Engineer: The target is a bacterial DUF2442 domain-containing protein.

Target sequence: MEAEVTNVSTHGLWVLVGDKEFFLPYEQFPWFKDKTINDITKVEIFGEDHLYWENLDMDLSLEIIEHPERFPLQARI

Starting nanobody: QVQLVESGGGLVQPGGSLRLSCVASGFTVSDYTINWFRQAPGKEREFVAGVLSKVGFIYYADSVKGRFTVSRDDAKNTVYLQMNSLKPEDTGVYYCKRIDGKRKEILWGQGTQVTVSS

Predicted complex (target, then binder):
Amino acid sequence: MEAEVTNVSTHGLWVLVGDKEFFLPYEQFPWFKDKTINDITKVEIFGEDHLYWENLDMDLSLEIIEHPERFPLQARI
Amino acid sequence: QVQLVESGGGLVQPGGSLRLSCVASGFTVSDYTINWFRQAPGKEREFVAGVLSKVGFIYYADSVKGRFTVSRDDAKNTVYLQMNSLKPEDTGVYYCKRIDGKRKEILWGQGTQVTVSS
């Protein structure tokens, strides 16, 4: 299974995982905002269910991406 | 050698509270995403709550939102799960999990049993 960022806009980014596409809004995933195209598009999948952005040192599970309403951000530590 | 060790589980009545600890050894806990999972008998592990690595964002499953709280004590290299208003549905073995995206590695703790029963 492969992952790819397919579109980036002022509102967020689209990620293709296998044959499904998911939208990651900056409101939910603020660490993507104001990053370079190279930072945002350099993504890979590991462990069948985790995406990793190497230049951002950021991992996210597919479950969060597929169902962001089930895992809303709370406060930062 | 890297390790996660959970503790603080036990038997509690419905409506009660427990505080679980996940102690990290061999690495700095704040450098990684640390998640809590639970597993009831005969079911798959399910996500409960977590804290994203350096950014420190906390997120919860809908079933525990408002009842459970994640916190982290960097001086003790420990992540906590405060569980309030416990229900029988919360019964299971609770695990903490470290995600290392850079090395593409996942580390699980051994788990601690939580039983909510009248």

Analyst: Every structure and binding outcome here is a prediction from a modeled interface, not a measurement.

Engineer: Numbering sequentially along each chain, what do the nanobody mutations p.Thr33Ser in CDR1 and p.Phe57Ile in CDR2 do?

Analyst: Predicted affinity is about unchanged, so the starting design remains the baseline. Ser33 keeps a hydroxyl and the hydrogen bond to target Asp59. Ile57 still meets target Trp31 and Leu73, though it loses phenylalanine's contacts with Pro30 and Arg76.

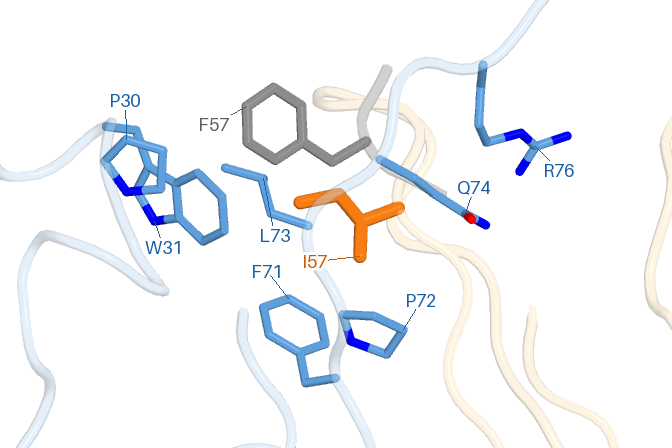
The p.Phe57Ile site, with the old side chain gray, the new one orange, and target residues including Pro30, Trp31 and Leu73 blue. Dashes in these pictures mark polar contacts in a single prediction; a bond that most other predictions lack is treated as absent in the text.

Engineer: What if p.Phe57Ile comes with nearby p.Val55Thr?

Analyst: That variant is predicted to bind far more weakly, and no reliable pose emerges. Since Ile57 is tolerated alongside Ser33, suspicion falls on Thr55, which may put a polar group where valine lies against target Met58.

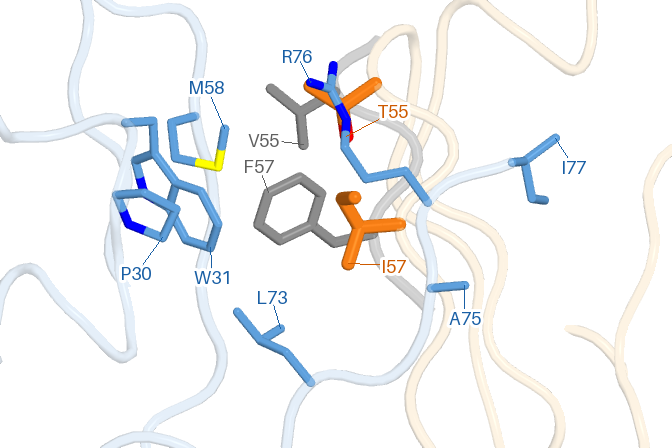
Mutations p.Phe57Ile and p.Val55Thr laid onto the earlier pose, near target Trp31, Met58 and Arg76.

Engineer: How about p.Phe57Trp with p.Gly101Phe in CDR3?

Analyst: Predicted affinity decreases. Phe101 rests on target Phe46, His50, Tyr52 and Asp59, a patch glycine hardly reaches, but the pose shifts. Trp57 trades target Pro30, Leu73 and Arg76 for Phe29, Ile64 and Phe71, while binder Val51 leaves target Ile77. The combined bulk may not fit the original orientation.

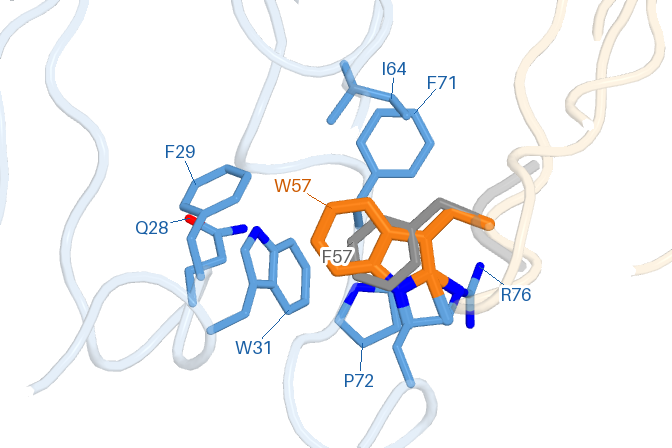
Mutation p.Phe57Trp near target Phe29, Trp31 and Phe71, with the old binder laid onto the new pose.

Engineer: And p.Ile58Met in CDR2 with p.Lys102Leu in CDR3?

Analyst: They are predicted to destabilize the complex. Ile58 forms backbone hydrogen bonds with target Gln74 and Ala75, which Met58 loses, perhaps because beta-branched isoleucine better favors an extended strand. Leu102 also gives up most of lysine's contact with target Tyr52, so either mutation could be responsible.

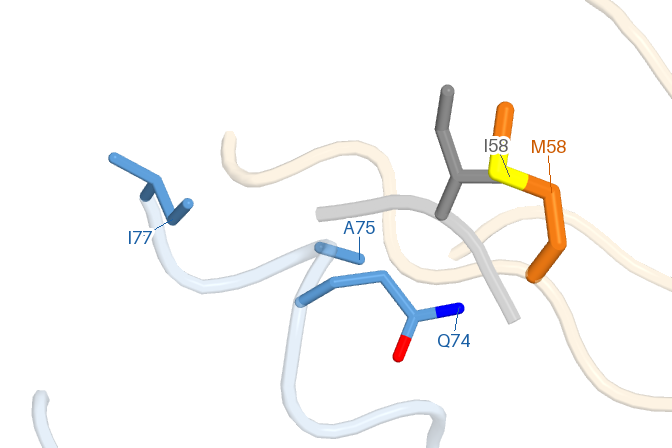
Mutation p.Ile58Met beside target Gln74, Ala75 and Ile77.

Engineer: What happens with p.Phe57Trp and p.Lys102Tyr?

Analyst: Predicted binding stays about level, and the baseline stands. Trp57 keeps phenylalanine's partners and adds target Ala75, while Tyr102 only grazes target Tyr52. Tryptophan can evidently fit here, which suggests the earlier shift involves Phe101.

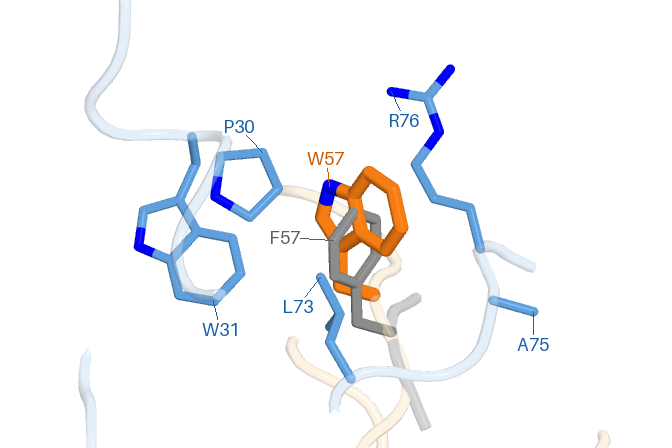
Mutation p.Phe57Trp among target Pro30, Trp31, Leu73, Ala75 and Arg76.

Engineer: Within CDR3, what about p.Gly101Ile and p.Lys102Leu?

Analyst: Predicted affinity decreases sharply. The variant has no dependable pose, so contacts cannot explain why. Replacing flexible glycine with a branched residue might strain the loop near target Tyr52, but Leu102 also appears in an earlier unfavorable variant.

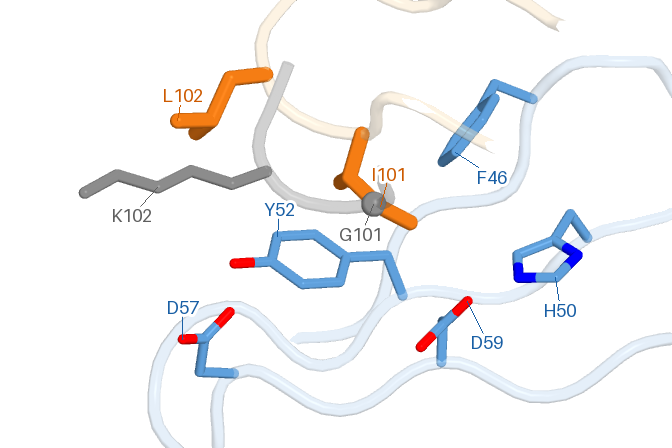
Mutations p.Gly101Ile and p.Lys102Leu near target Phe46, Tyr52 and Asp59.

Engineer: What do p.Val55Trp and p.Gly101Pro give?

Analyst: This variant is predicted to bind more tightly and becomes the baseline. Trp55 keeps valine's contact with target Met58 and its backbone hydrogen bond to Arg76. It also reaches target Trp31 and Leu56, hydrogen bonding to the latter's backbone. An indole suits such a site, offering both a broad nonpolar face and an NH donor.

Pro101 settles against target Phe46, Tyr52 and Asp59, which glycine only skims, and may stiffen the loop. The mutations arrive together, so neither earns sole credit.

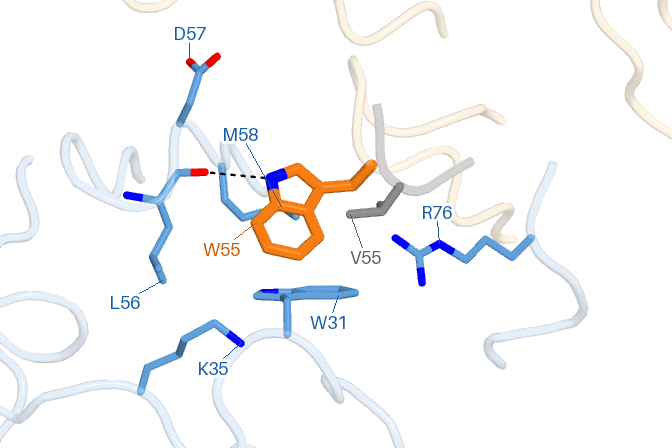
Mutation p.Val55Trp beside target Trp31, Leu56 and Met58.

Engineer: From there, what about p.Tyr59His in CDR2 and p.Ile106Gly in CDR3?

Analyst: The pair is predicted to bind more weakly. In this baseline, Tyr59 hydrogen bonds to the backbone of target Gln28 and touches Trp31, Ile64 and Leu73. The shorter histidine retains only Ile64 and Leu73. Gly106 loses isoleucine's marginal contacts, and binder Lys97 no longer bonds to target His50.

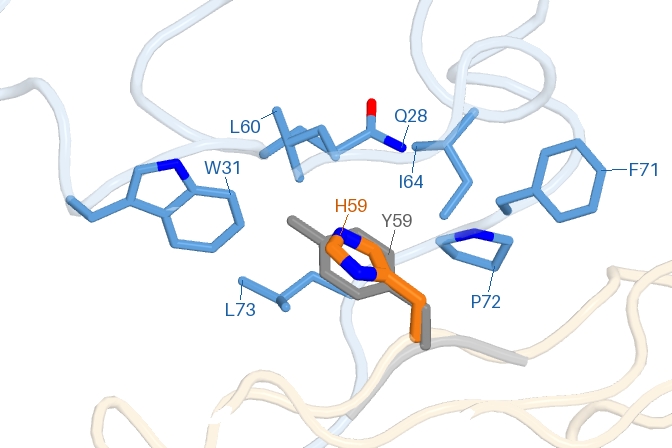
Mutation p.Tyr59His near target Gln28, Trp31, Ile64 and Leu73.

Engineer: How do p.Leu52Phe and p.Lys54Arg, both in CDR2, fare?

Analyst: Predicted affinity increases, and both join Trp55 and Pro101 in the baseline. Where Leu52 touches target Trp31 and Met58, Phe52 lies across Met58, Leu60 and Ile64, plausibly filling that hydrophobic patch better. Arg54 preserves lysine's salt bridge with target Asp57. Binder Ser53 and Tyr59 also gain contacts with target Met58 and Phe29, respectively.

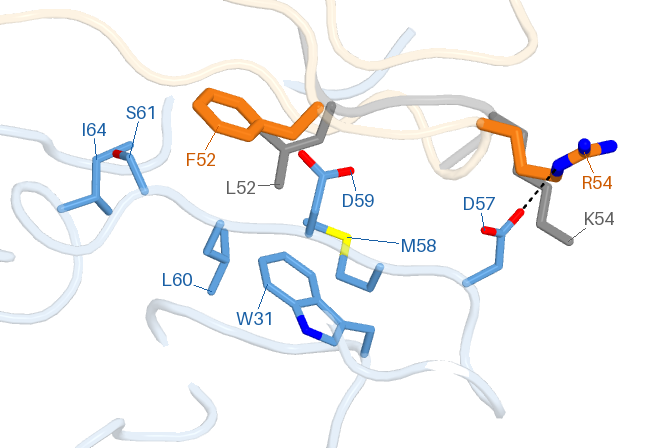
Mutations p.Leu52Phe and p.Lys54Arg near target Asp57, Met58, Leu60 and Ile64.

Engineer: Suppose the reversion p.Phe52Leu comes with p.Lys104Phe in CDR3?

Analyst: That is predicted to destabilize the complex greatly. Leu52 returns to target Trp31 and Met58, giving up Leu60 and Ile64. Phe104 still touches target Phe46 but cannot replace lysine's salt bridge to Glu44. Lost packing and lost charge pairing may both contribute.

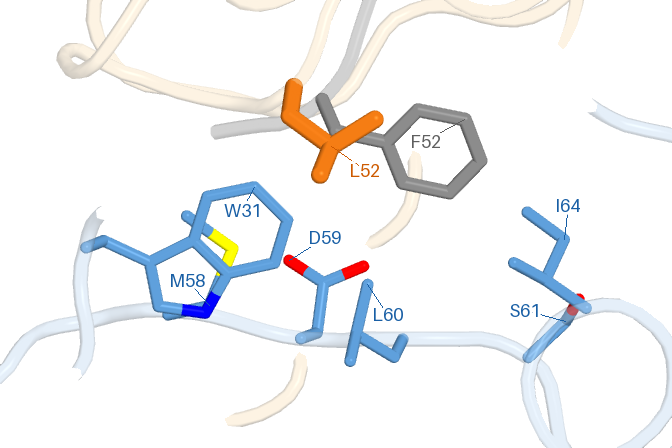
Mutation p.Phe52Leu near target Trp31, Met58, Leu60 and Ile64.

Engineer: What about p.Val51Tyr and p.Phe57Thr in CDR2?

Analyst: Predicted affinity decreases steeply. Val51 sits against target Ile77, whereas Tyr51 finds no lasting partner. Thr57 keeps target Trp31 and Leu73 but loses Pro30 and Arg76. Backbone hydrogen bonds to target Ala75 and Ile77 disappear too, suggesting that the pairing with the target's terminal strand loosens.

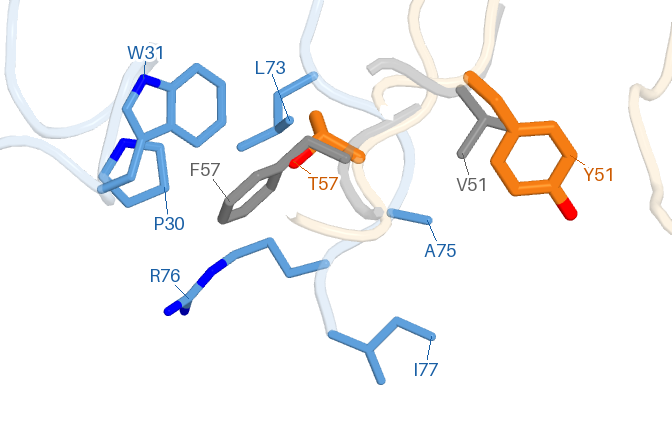
Mutations p.Phe57Thr and p.Val51Tyr near target Trp31, Leu73 and Ile77.

Engineer: And p.Val51Glu with p.Trp55Phe?

Analyst: The variant is predicted to bind much more weakly. Glu51 gains a salt bridge to target Arg76 but leaves Ile77, and binder Gly56 loses its backbone bond to that isoleucine. Phe55 still covers target Trp31 and Met58, but it lacks the indole NH and loses the bonds to Leu56 and Arg76. The new charge pair apparently cannot compensate.

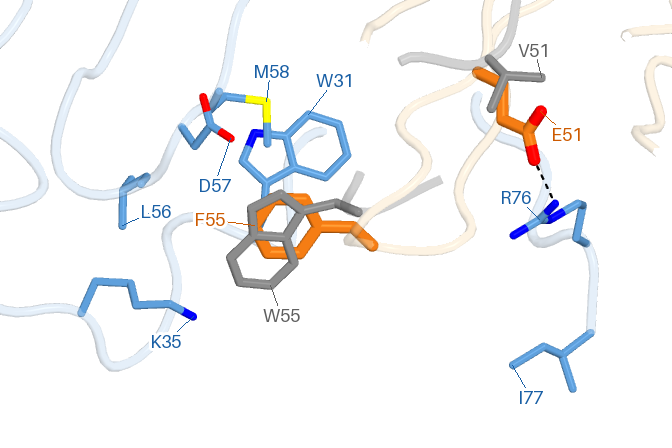
Mutations p.Trp55Phe and p.Val51Glu near target Leu56, Met58, Arg76 and Ile77.

Engineer: What comes of p.Gly56Ser and p.Phe57Leu, neighbors in CDR2?

Analyst: They are predicted to destabilize the complex severely. Ser56 loses glycine's backbone bond with target Ile77, and Leu57 retains only target Trp31. Binder Trp55 loses its hydrogen bonds as well. Glycine may permit a backbone turn that serine resists, though this pair cannot establish that.

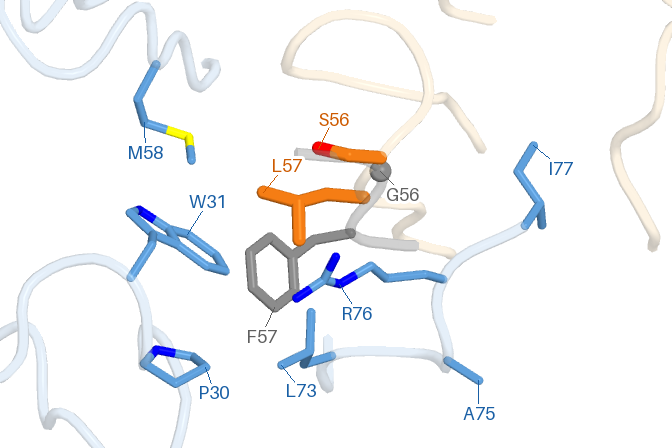
Mutations p.Phe57Leu and p.Gly56Ser near target Trp31, Arg76 and Ile77.

Engineer: How about p.Thr33Asn with p.Pro101Asp?

Analyst: Predicted affinity decreases greatly, with no trustworthy pose to inspect. In the baseline, Thr33 and Pro101 both contact target Asp59. Asp101 could bring repulsive negative charge there, and Asn33 might miss threonine's hydrogen bond, but both ideas are conjecture.

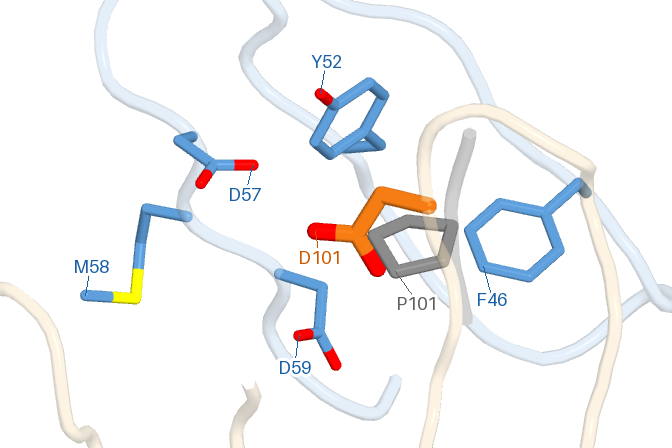
Mutation p.Pro101Asp near target Phe46, Tyr52 and Asp59.

Engineer: And p.Thr33Ile with p.Ile58Leu?

Analyst: This variant is also predicted to bind far more weakly, and its placement is uncertain. Ile33 has no hydroxyl to offer target Asp59. Leu58, like methionine earlier, lacks beta branching and may support the pairing with target Gln74 and Ala75 less well.

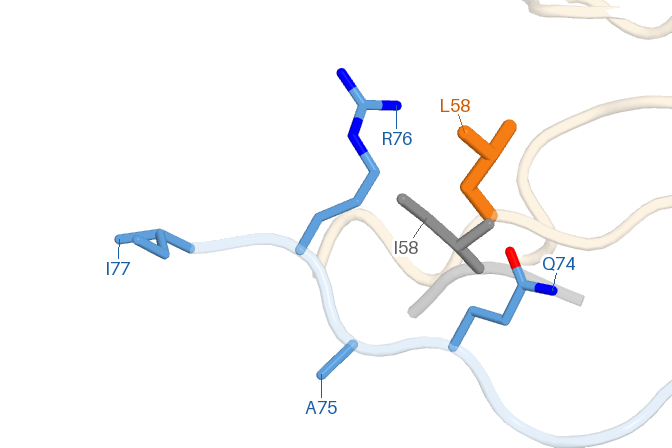
Mutation p.Ile58Leu alongside target Gln74, Ala75, Arg76 and Ile77.

Engineer: What is the effect of p.Trp55Gly and p.Ile58Thr?

Analyst: There is a large decrease in predicted affinity. Gly55 abandons tryptophan's contacts with target Trp31, Leu56 and Met58, and binder Arg54 loses its salt bridge. Beta-branched Thr58 still bonds to target Gln74 and Ala75 and touches Ile77, so the missing indole seems the likelier cause, though it is not isolated.

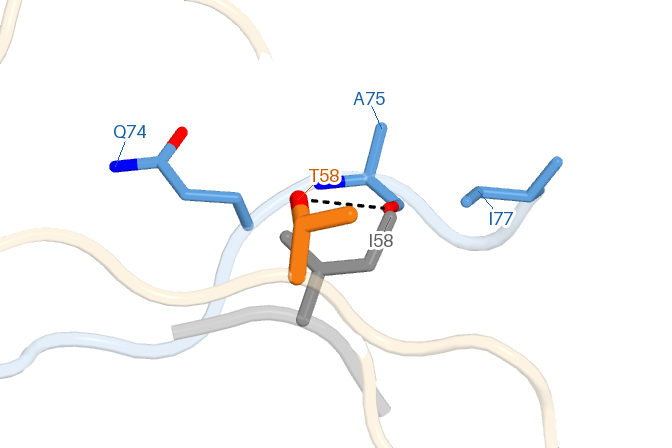
Mutation p.Ile58Thr beside target Gln74, Ala75 and Ile77.

Engineer: What about p.Tyr59Ile and p.Pro101Ser?

Analyst: Together they are predicted to destabilize the complex strongly. Tyr59 bonds to target Gln28 and nestles among Phe29, Trp31, Ile64, Pro72 and Leu73, whereas Ile59 reaches only target Phe71. Ser101 keeps target Phe46 and Tyr52 and adds a hydrogen bond to Asp59, apparently too little to offset the losses.

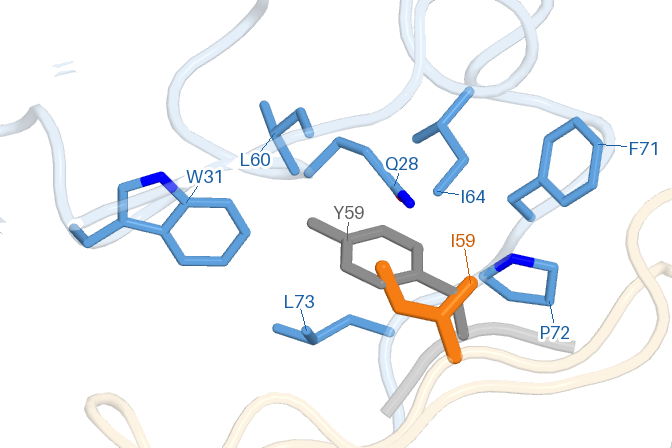
Mutation p.Tyr59Ile among target Gln28, Trp31, Ile64 and Phe71.

Engineer: How do p.Lys104Asn and p.Glu105Asp in CDR3 compare with the baseline?

Analyst: The variant is predicted to bind much more weakly. Neutral Asn104 keeps target Phe46 but loses the Glu44 salt bridge, while binder position 105 has little contact before or after. As in the Phe104 variant, binder Lys97 also loses its bond to target His50, hinting that Lys104 helps position CDR3.

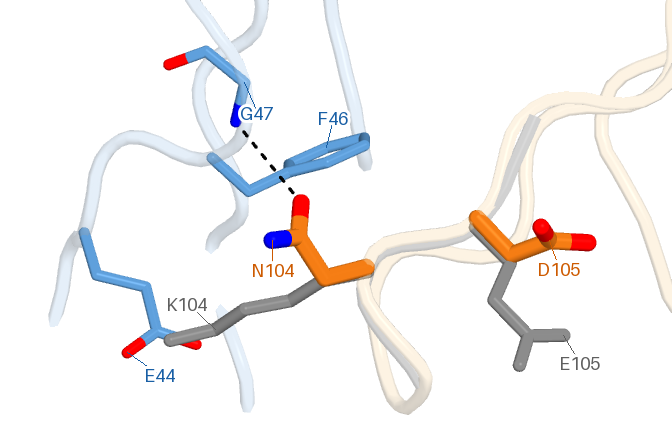
Mutations p.Lys104Asn and p.Glu105Asp near target Glu44, Phe46 and Gly47.

Engineer: Which design comes out best overall?

Analyst: It is the baseline carrying p.Leu52Phe, p.Lys54Arg, p.Val55Trp and p.Gly101Pro. It is predicted to bind far more tightly than the start, with moderate confidence in the modeled interface.

Final sequence: QVQLVESGGGLVQPGGSLRLSCVASGFTVSDYTINWFRQAPGKEREFVAGVFSRWGFIYYADSVKGRFTVSRDDAKNTVYLQMNSLKPEDTGVYYCKRIDPKRKEILWGQGTQVTVSS

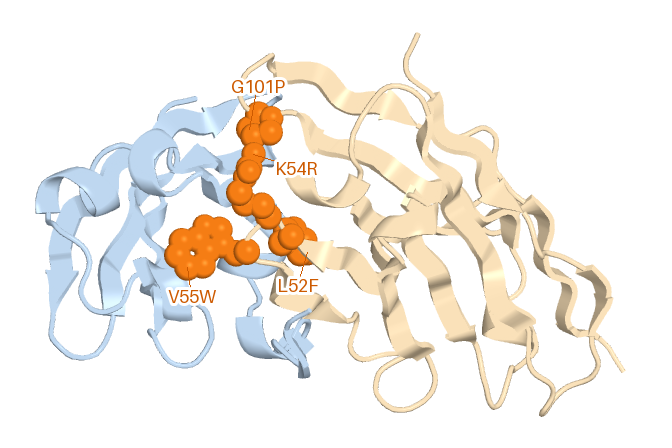
The whole final complex, with the target pale blue, the binder pale orange and side chains that differ from the start as orange spheres.

Engineer: What does this target want from a binder?

Analyst: The predictions favor an aromatic CDR2 covering the target's hydrophobic surface around Trp31, Met58, Ile64 and Leu73. On the binder, that means Phe52, Trp55 and Tyr59, the latter two also hydrogen bonding to the target's backbone. Position 57 is more permissive, accepting isoleucine or tryptophan in place of phenylalanine in some pairings. Binder Val51, Gly56 and Ile58 appear to secure the target's terminal segment from Gln74 to Ile77.

Around that core, they favor positive side chains at binder positions 54 and 104, facing target Asp57 and Glu44, along with a small hydroxyl at 33 and compact proline at 101, both near target Asp59. They disfavor shrinking the rings at 55 or 59, disturbing the backbone pairing, adding bulk or negative charge at 51 or 101, and neutralizing 104. Because every variant changes two residues, these single-position preferences remain inferences.